# Changes to a minibinder against an SCP2 domain protein

The target is an SCP2 sterol-binding domain-containing protein from Neomegalonema, or possibly one domain of it.

Target sequence: MDAQKIAKAVETAKDKLSGADSLGATILFEFKDGGAVFVDGRGGAPEVREGTPGEEAQCVIRANFDTFKELMDGELNPTVAFMTGKIKIDGSMGVAMKLAQIL

Starting binder, 87 residues: DEREEEARKLLKEIIEILRKAGFPGVDSLVDELKELIEKHPFTEEFLEILENVVEFVERAAKEKDEETVRILLKAAILLAKEEVKKQ

Backbone model:
Amino acid sequence: MDAQKIAKAVETAKDKLSGADSLGATILFEFKDGGAVFVDGRGGAPEVREGTPGEEAQCVIRANFDTFKELMDGELNPTVAFMTGKIKIDGSMGVAMKLAQIL
Amino acid sequence: DEREEEARKLLKEIIEILRKAGFPGVDSLVDELKELIEKHPFTEEFLEILENVVEFVERAAKEKDEETVRILLKAAILLAKEEVKKQ
């Protein structure tokens, strides 16, 4: 995945999550084409930065980049994406569902 | 027919998981899903969705997370209703 896509992914997640309540956990979005976005939701408002694939997080969400964009744009329901296999979740299901409620 | 039997098996798995977990707050959602599943034929795509629902409900129930189970069941019901509309 090229550097411009990763930077855009970080900005998109920042914009989407900027007004959100605390998630109480760390989340890693891992992309099929490589690259990752890390969300530190342990404090107040979630803080977003570029992540590293394989980085430790309480919830790891795996999807391709297009699915990630659809989730952040509100065009794809996260729970539906989960049930249809468009995303995979490792770690805490409760954390993933809290995130789904924000998106 | 074979798909109907598999769907009923998957539903029984969901019911048993939730009864063992002691989540009475989701019983009406289970009943609604059961009615949708029993009244309409299914695609293979929907069976795959039910398999995913079983896995995720089981994981959430092990965490004693009734709220996540409620969210998962509501989403399954929505998808089942859309499957019915395609008919």
């Amino acid at each position: 995945m090229d550097a411009q896509k990763i930077a855009k992914a970080v900005e998109t997640a920042k914009d989407k999550l900027s007004g959100a309540d605390s998630l109480g956990a760390t989340i890693l979005f891992e992309f099929k084409d490589g690259g990752a976005v890390f969300v530190d939701g342990r404090g107040g408002a979630p803080e977003v930065r570029e992540g590293t694939p394989g980085e430790e997080a309480q919830c790891v969400i795996r999807a391709n980049f297009d699915t990630f964009k659809e989730l952040m744009d509100g065009e794809l329901n996260p729970t539906v994406a989960f049930m249809t296999g468009k995303i995979k979740i490792d770690g805490s299901m409760g954390v993933a569902m809290k995130l789904a409620q924000i998106l | 027919d074979e798909r109907e039997e598999e769907a009923r098996k998957l539903l029984k798995e969901i019911i048993e998981i939730l009864r063992k977990a002691g989540f009475p707050g989701v019983d009406s959602l289970v009943d609604e899903l059961k009615e949708l599943i029993e009244k309409h034929p299914f695609t293979e795509e929907f069976l795959e969705i039910l398999e995913n629902v079983v896995e995720f409900v089981e994981r959430a129930a092990k965490e004693k997370d009734e709220e996540t189970v409620r969210i998962l069941l509501k989403a399954a019901i929505l998808l089942a209703k859309e499957e019915v509309k395609k008919q």

The site is a largely nonpolar, helical patch around target T79, V80, F82, M83, M93 and M97, bordered by a strand and loops. The binder faces it with helices 3 and 4. All structures and effects on binding described here come from computation, with none measured in the laboratory.

Each mutant is made from and compared with the parent sequence, the best design so far. Residues belong to the binder unless assigned to the target.

## I to F at position 49

I49, in helix 3, rests against target T84. With phenylalanine here, predicted binding is reduced. No reliable complex is modelled; the ring may be too bulky.

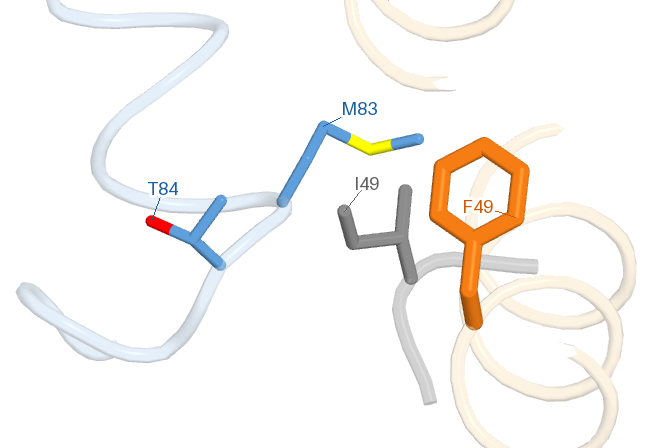
I to F at position 49 near target M83 and T84, with the old side chain gray, the new one orange and target residues blue. Throughout, dashed lines are the polar contacts of just the one model drawn; the text follows the consensus of the predictions, so the two can differ.

## A to E at position 75

A75, in helix 4, touches target T79. Glutamate is computed to be favorable and enters the parent sequence. Its longer side chain keeps that contact and reaches target M83, which may outweigh I71 losing target M97.

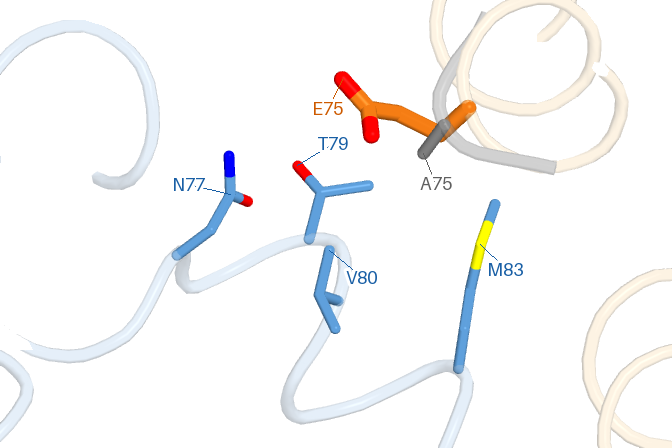
A to E at position 75, beside target N77, T79, V80 and M83.

## N to T at position 52, F to M at 56, I to Y at 71

N52 hydrogen-bonds to the backbone of target M83, F56 lies against target F82 and M93, and I71 grazes target Q101. Predicted affinity decreases, and the binder's placement is uncertain. The shorter threonine may miss the backbone bond, although no change is isolated.

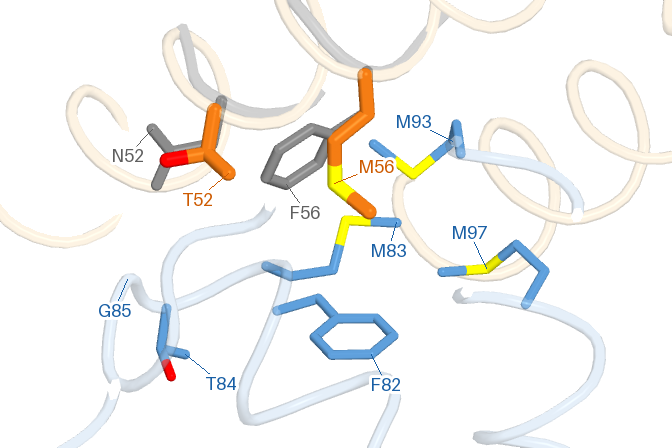
F to M at position 56 and N to T at 52, near target F82, M83 and M93.

## F to Y at position 56

F56 meets target F82 and M93 from helix 3. Tyrosine leaves predicted binding essentially unchanged and is not kept. Both contacts persist and I71 regains target M97, so the added hydroxyl seems merely tolerated.

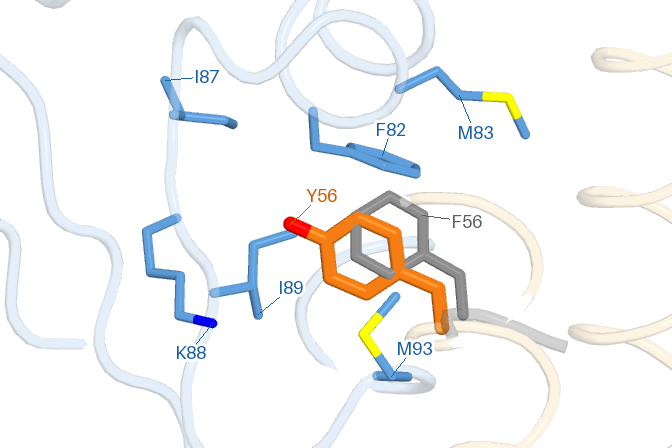
F to Y at position 56, near target F82, M83 and M93.

## I to T at position 49, N to M at 52, R to F at 59, E to V at 75

I49 touches target T84, and E75 target T79 and M83. N52 bonds to the target backbone at M83, and R59 at target I89 and G91. This mutant is predicted to bind far more weakly. No dependable pose emerges, but methionine and phenylalanine side chains cannot donate those hydrogen bonds, a likely cost.

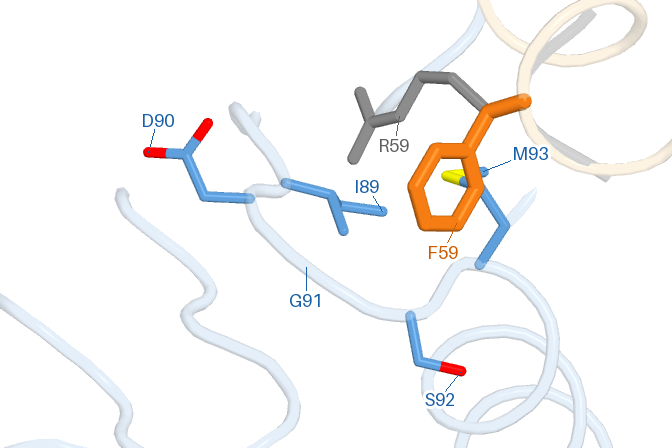
R to F at position 59, overlaid on the parent pose near target I89, G91 and M93.

## E to Q at position 48, V to G at 53, A to L at 80

V53 presses against target M83, E48 only brushes it, and A80 has no lasting contact. Predicted affinity increases greatly, and all three changes are carried forward. L80 now meets target M83 from helix 4, while Q48 and G53 skim it. E55, F56 and L72 gain target F82, T79 and M97, respectively; L72 and E75 lose target M83, and T68 loses target M97. Removing valine while adding leucine may reshape the hollow for target M83, though the changes cannot be credited separately.

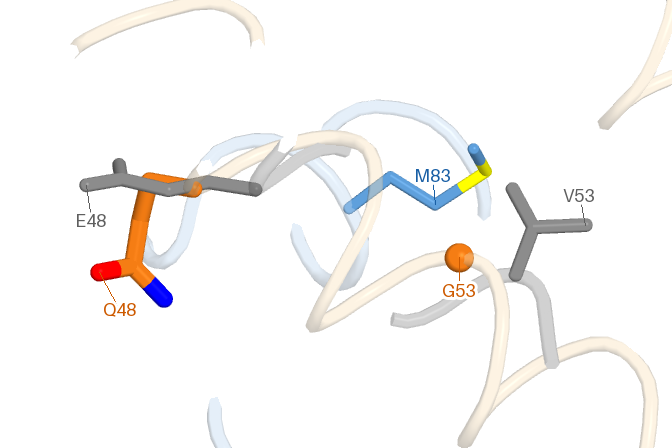
V to G at position 53 and E to Q at 48, with target M83.

## E to A at position 83

Binder E83, in helix 4, has no stable target contact. Predicted affinity stays about level, so the parent sequence stands. Alanine also makes no contact, consistent with a position outside the interface.

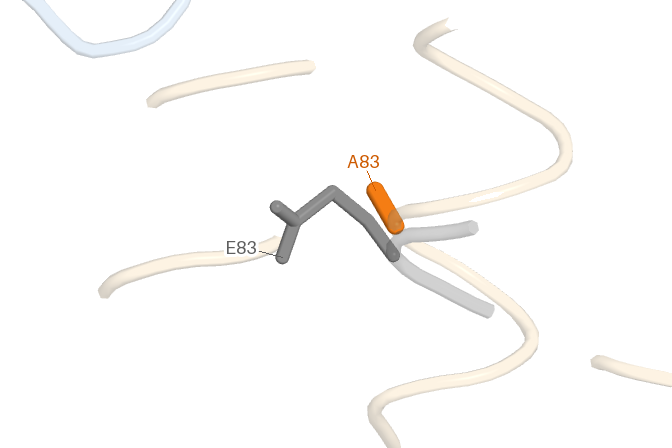
E to A at position 83, with no target residue close enough to draw.

## Q to A at position 48, G to E at 53, L to F at 72, L to K at 80

Q48 and G53 skim target M83, L80 rests on it, and L72 touches target M97. The combination is computed to be strongly unfavorable. F72 adds target T79, F82 and M83, but A48 and K80 lack contacts, and E53 presses on target M83. Putting a charge against methionine while removing its leucine partner probably outweighs the added packing.

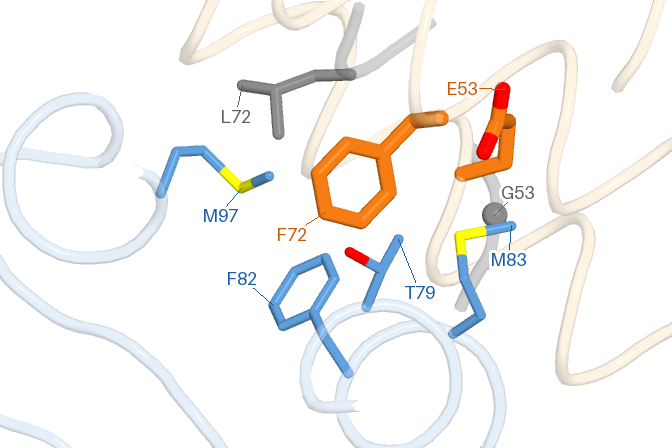
L to F at position 72 and G to E at 53 near target T79, F82, M83 and M97, with the parent overlaid on the new pose.

## E to L at position 63, E to Q at 75, A to T at 76, L to I at 80

E63 hydrogen-bonds to the backbone of target M93 and G94, and E75 bonds to target T79. A76 and L80 touch target M83. Predicted binding is greatly reduced, with no trustworthy pose. Leucine's inability to make the bonds of E63 is one plausible cause.

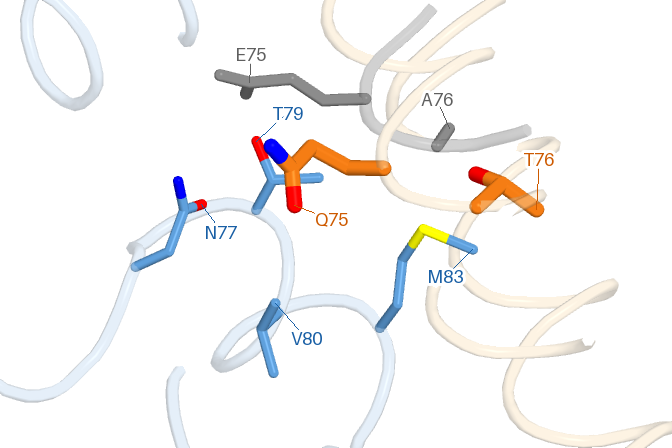
E to Q at position 75 and A to T at 76, overlaid on the parent pose near target T79 and M83.

## T to H at position 68

T68, in helix 4, lightly touches target G94. The histidine mutant is inferior by the score. H68 finds no steady partner, but so small a contact loss does not clearly explain the result.

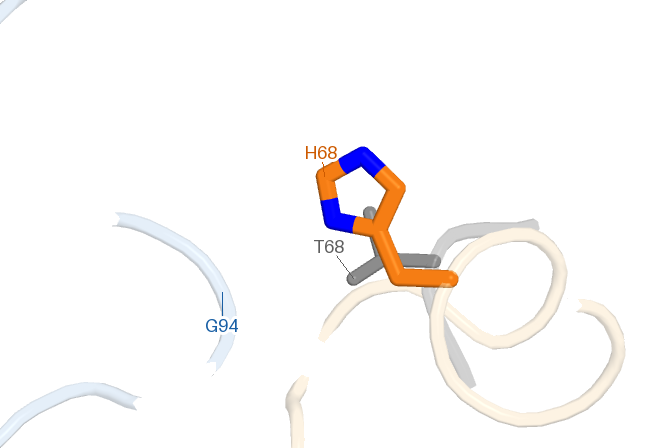
T to H at position 68, near target G94.

## F to L at position 56, K to P at 62, L to T at 72

F56 spans target T79, F82, M83 and M93, L72 meets target M97, and K62 has no regular contact. Predicted affinity decreases. L56 touches target F82, M93 and M97, T72 only grazes target M83, and I49 loses its contacts. Proline may distort helix 3, and threonine offers less nonpolar surface.

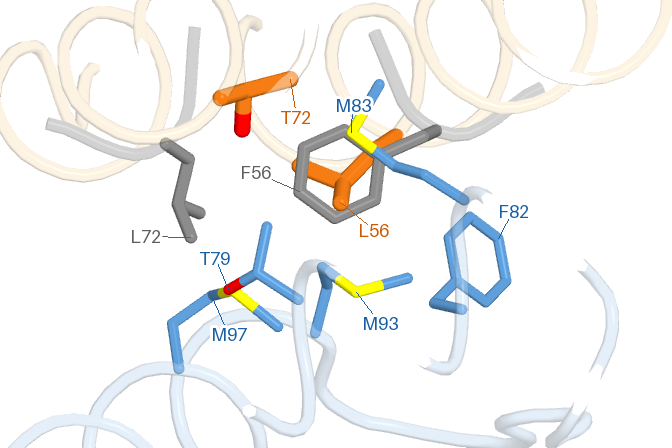
F to L at position 56 and L to T at 72, near target F82, M83, M93 and M97.

## L to Q at position 79

Binder L79 lies against target V80 and M83. Predicted binding is about unchanged, and glutamine is not adopted. It touches target T79 and V80, while E75 loses its hydrogen bond and I49 loses target T84. Glutamine's methylene groups may partly stand in for leucine.

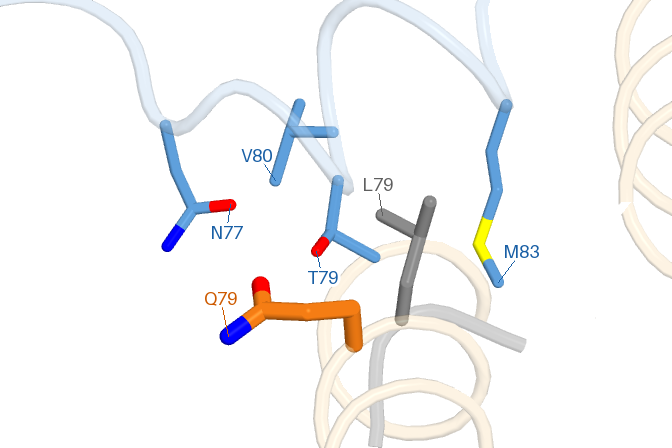
L to Q at position 79, near target T79, V80 and M83.

## I to R at position 15, L to V at 18, F to L at 56, L to H at 79

I15 and L18, in helix 1, lie off the interface. F56 covers target T79, F82, M83 and M93, and L79 target V80 and M83. This mutant is far inferior by the score. H79 disengages, and L56 loses target T79. The helix 1 changes might also disturb the binder's own packing.

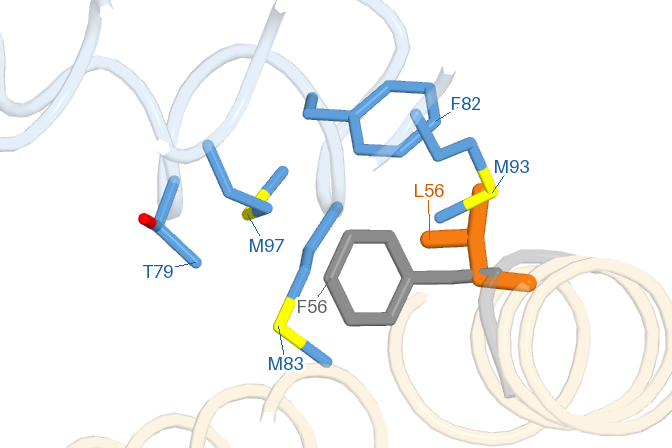
F to L at position 56, near target T79, F82, M83 and M93.

## S to G at position 28, F to L at 56, L to T at 72

S28, in helix 2, has no target partner, whereas F56 covers the patch around target F82 and L72 meets target M97. Weaker binding is predicted. Again L56 touches target F82, M93 and M97, T72 only grazes target M83, and I49 disengages. The recurrence without proline points toward the shared changes, although glycine may also loosen helix 2.

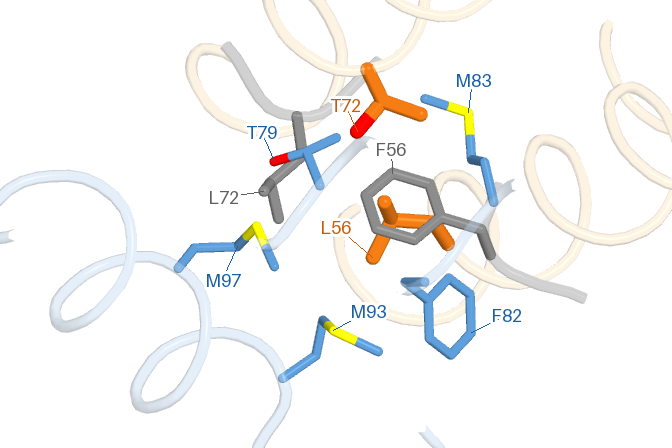
F to L at position 56 and L to T at 72, beside target F82, M83, M93 and M97.

## E to R at position 63

E63, at the end of helix 3, bonds to the backbone of target M93 and G94. Predicted affinity decreases sharply, and the binder cannot be placed reliably. The carboxylate probably accepts hydrogen bonds from backbone NH groups, a role arginine cannot fill.

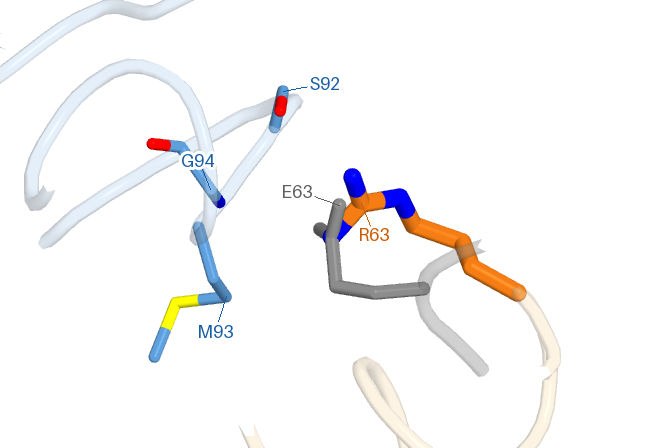
E to R at position 63, overlaid on the parent pose near target S92, M93 and G94.

## E to R at position 45, F to L at 56, K to V at 64, I to L at 77

Of these residues, only F56 steadily contacts the target, at T79, F82, M83 and M93. Predicted binding is greatly improved, and all four changes join the parent sequence. V64, in the loop before helix 4, settles against target M97, and E63 gains packing against target S92 and G94. L56 keeps target F82 and M93, L79 gains target T84, which R45 also brushes, and L77 makes no contact. The new nonpolar loop contact may help seat E63. L56 also appears in three inferior mutants, so its own contribution is unclear.

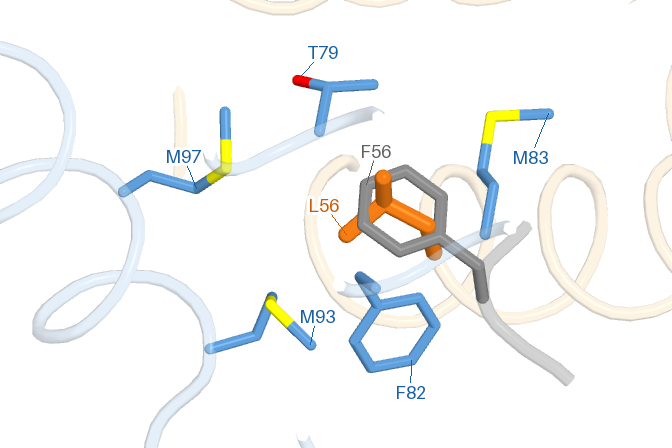
F to L at position 56, beside target F82, M83, M93 and M97.

## I to L at position 49, N to M at 52, R to M at 59, A to S at 60

I49 touches target M83, N52 bonds to its backbone, R59 bonds to target I89 and G91, and A60 skims target M93 and M97. The mutant is predicted to bind much more weakly. L49 meets target T84, and S60 grazes target M93. Both new methionines lie against target F82 without the backbone bonds, suggesting that nonpolar contact cannot replace them.

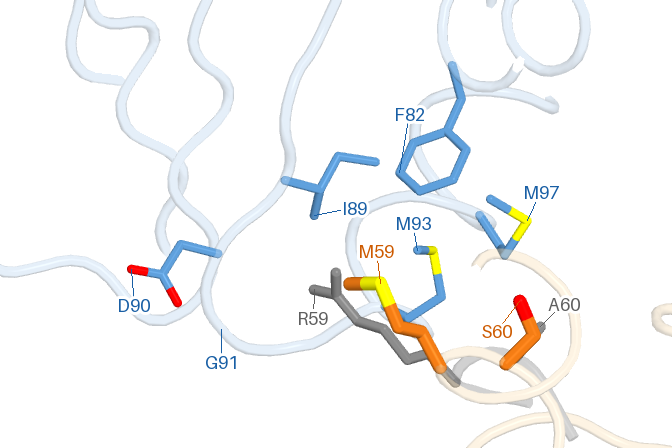
R to M at position 59 and A to S at 60, near target F82, I89, G91 and M93.

## R to F at position 45, E to R at 55, E to R at 63

R45 brushes target T84, E55 rests on target F82, and E63 hydrogen-bonds to target S92, M93 and G94. These changes are computed to be highly unfavorable, and no convincing complex forms. R63 may be sufficient cause, given its earlier effect alone.

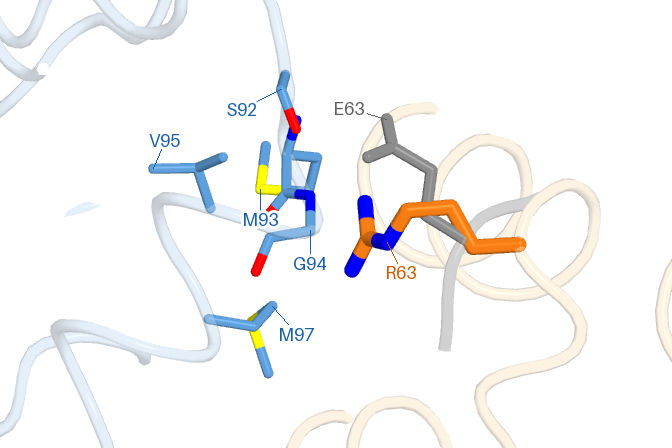
E to R at position 63, overlaid on the parent pose beside target S92, M93, G94 and M97.

## The final design and what the target wants

The best design, predicted to bind far more tightly than the start, carries R45, Q48, G53, L56, V64, E75, L77 and L80.

Final sequence: DEREEEARKLLKEIIEILRKAGFPGVDSLVDELKELIEKHPFTERFLQILENGVELVERAAKEVDEETVRILLKEALLLLKEEVKKQ

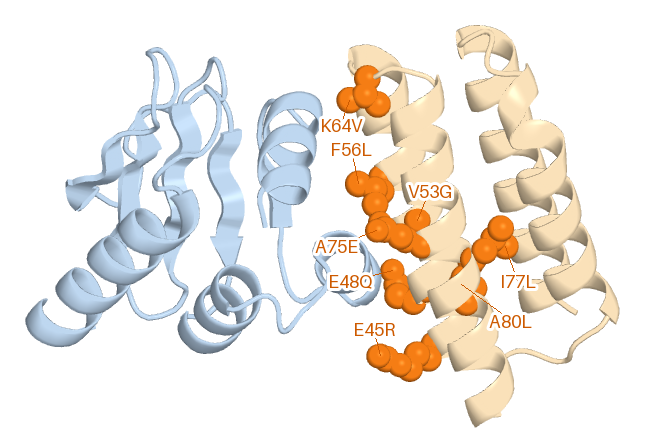
The final complex, with the target pale blue, the binder pale orange and side chains that differ from the start as orange spheres.

The predictions favor nonpolar cover for the target's methionines: I49, A76 and L80 around target M83, with little bulk at position 53; L56 against target F82 and M93; and V64 and L72 against target M97. Aromatic residues also fit position 56 in earlier designs, and position 79, over target V80, accepts leucine or glutamine.

They also favor polar anchors around this patch. N52 and R59 offer hydrogen-bond donors to the target backbone, E63 offers an acceptor to target S92 through G94, and E75 bonds to target N77 and T79.

Single changes argue against arginine at position 63, phenylalanine at 49 and histidine at 68. Less certainly, combined changes argue against nonpolar residues at 52 and 59, charges at 53 and 80, and threonine at 72.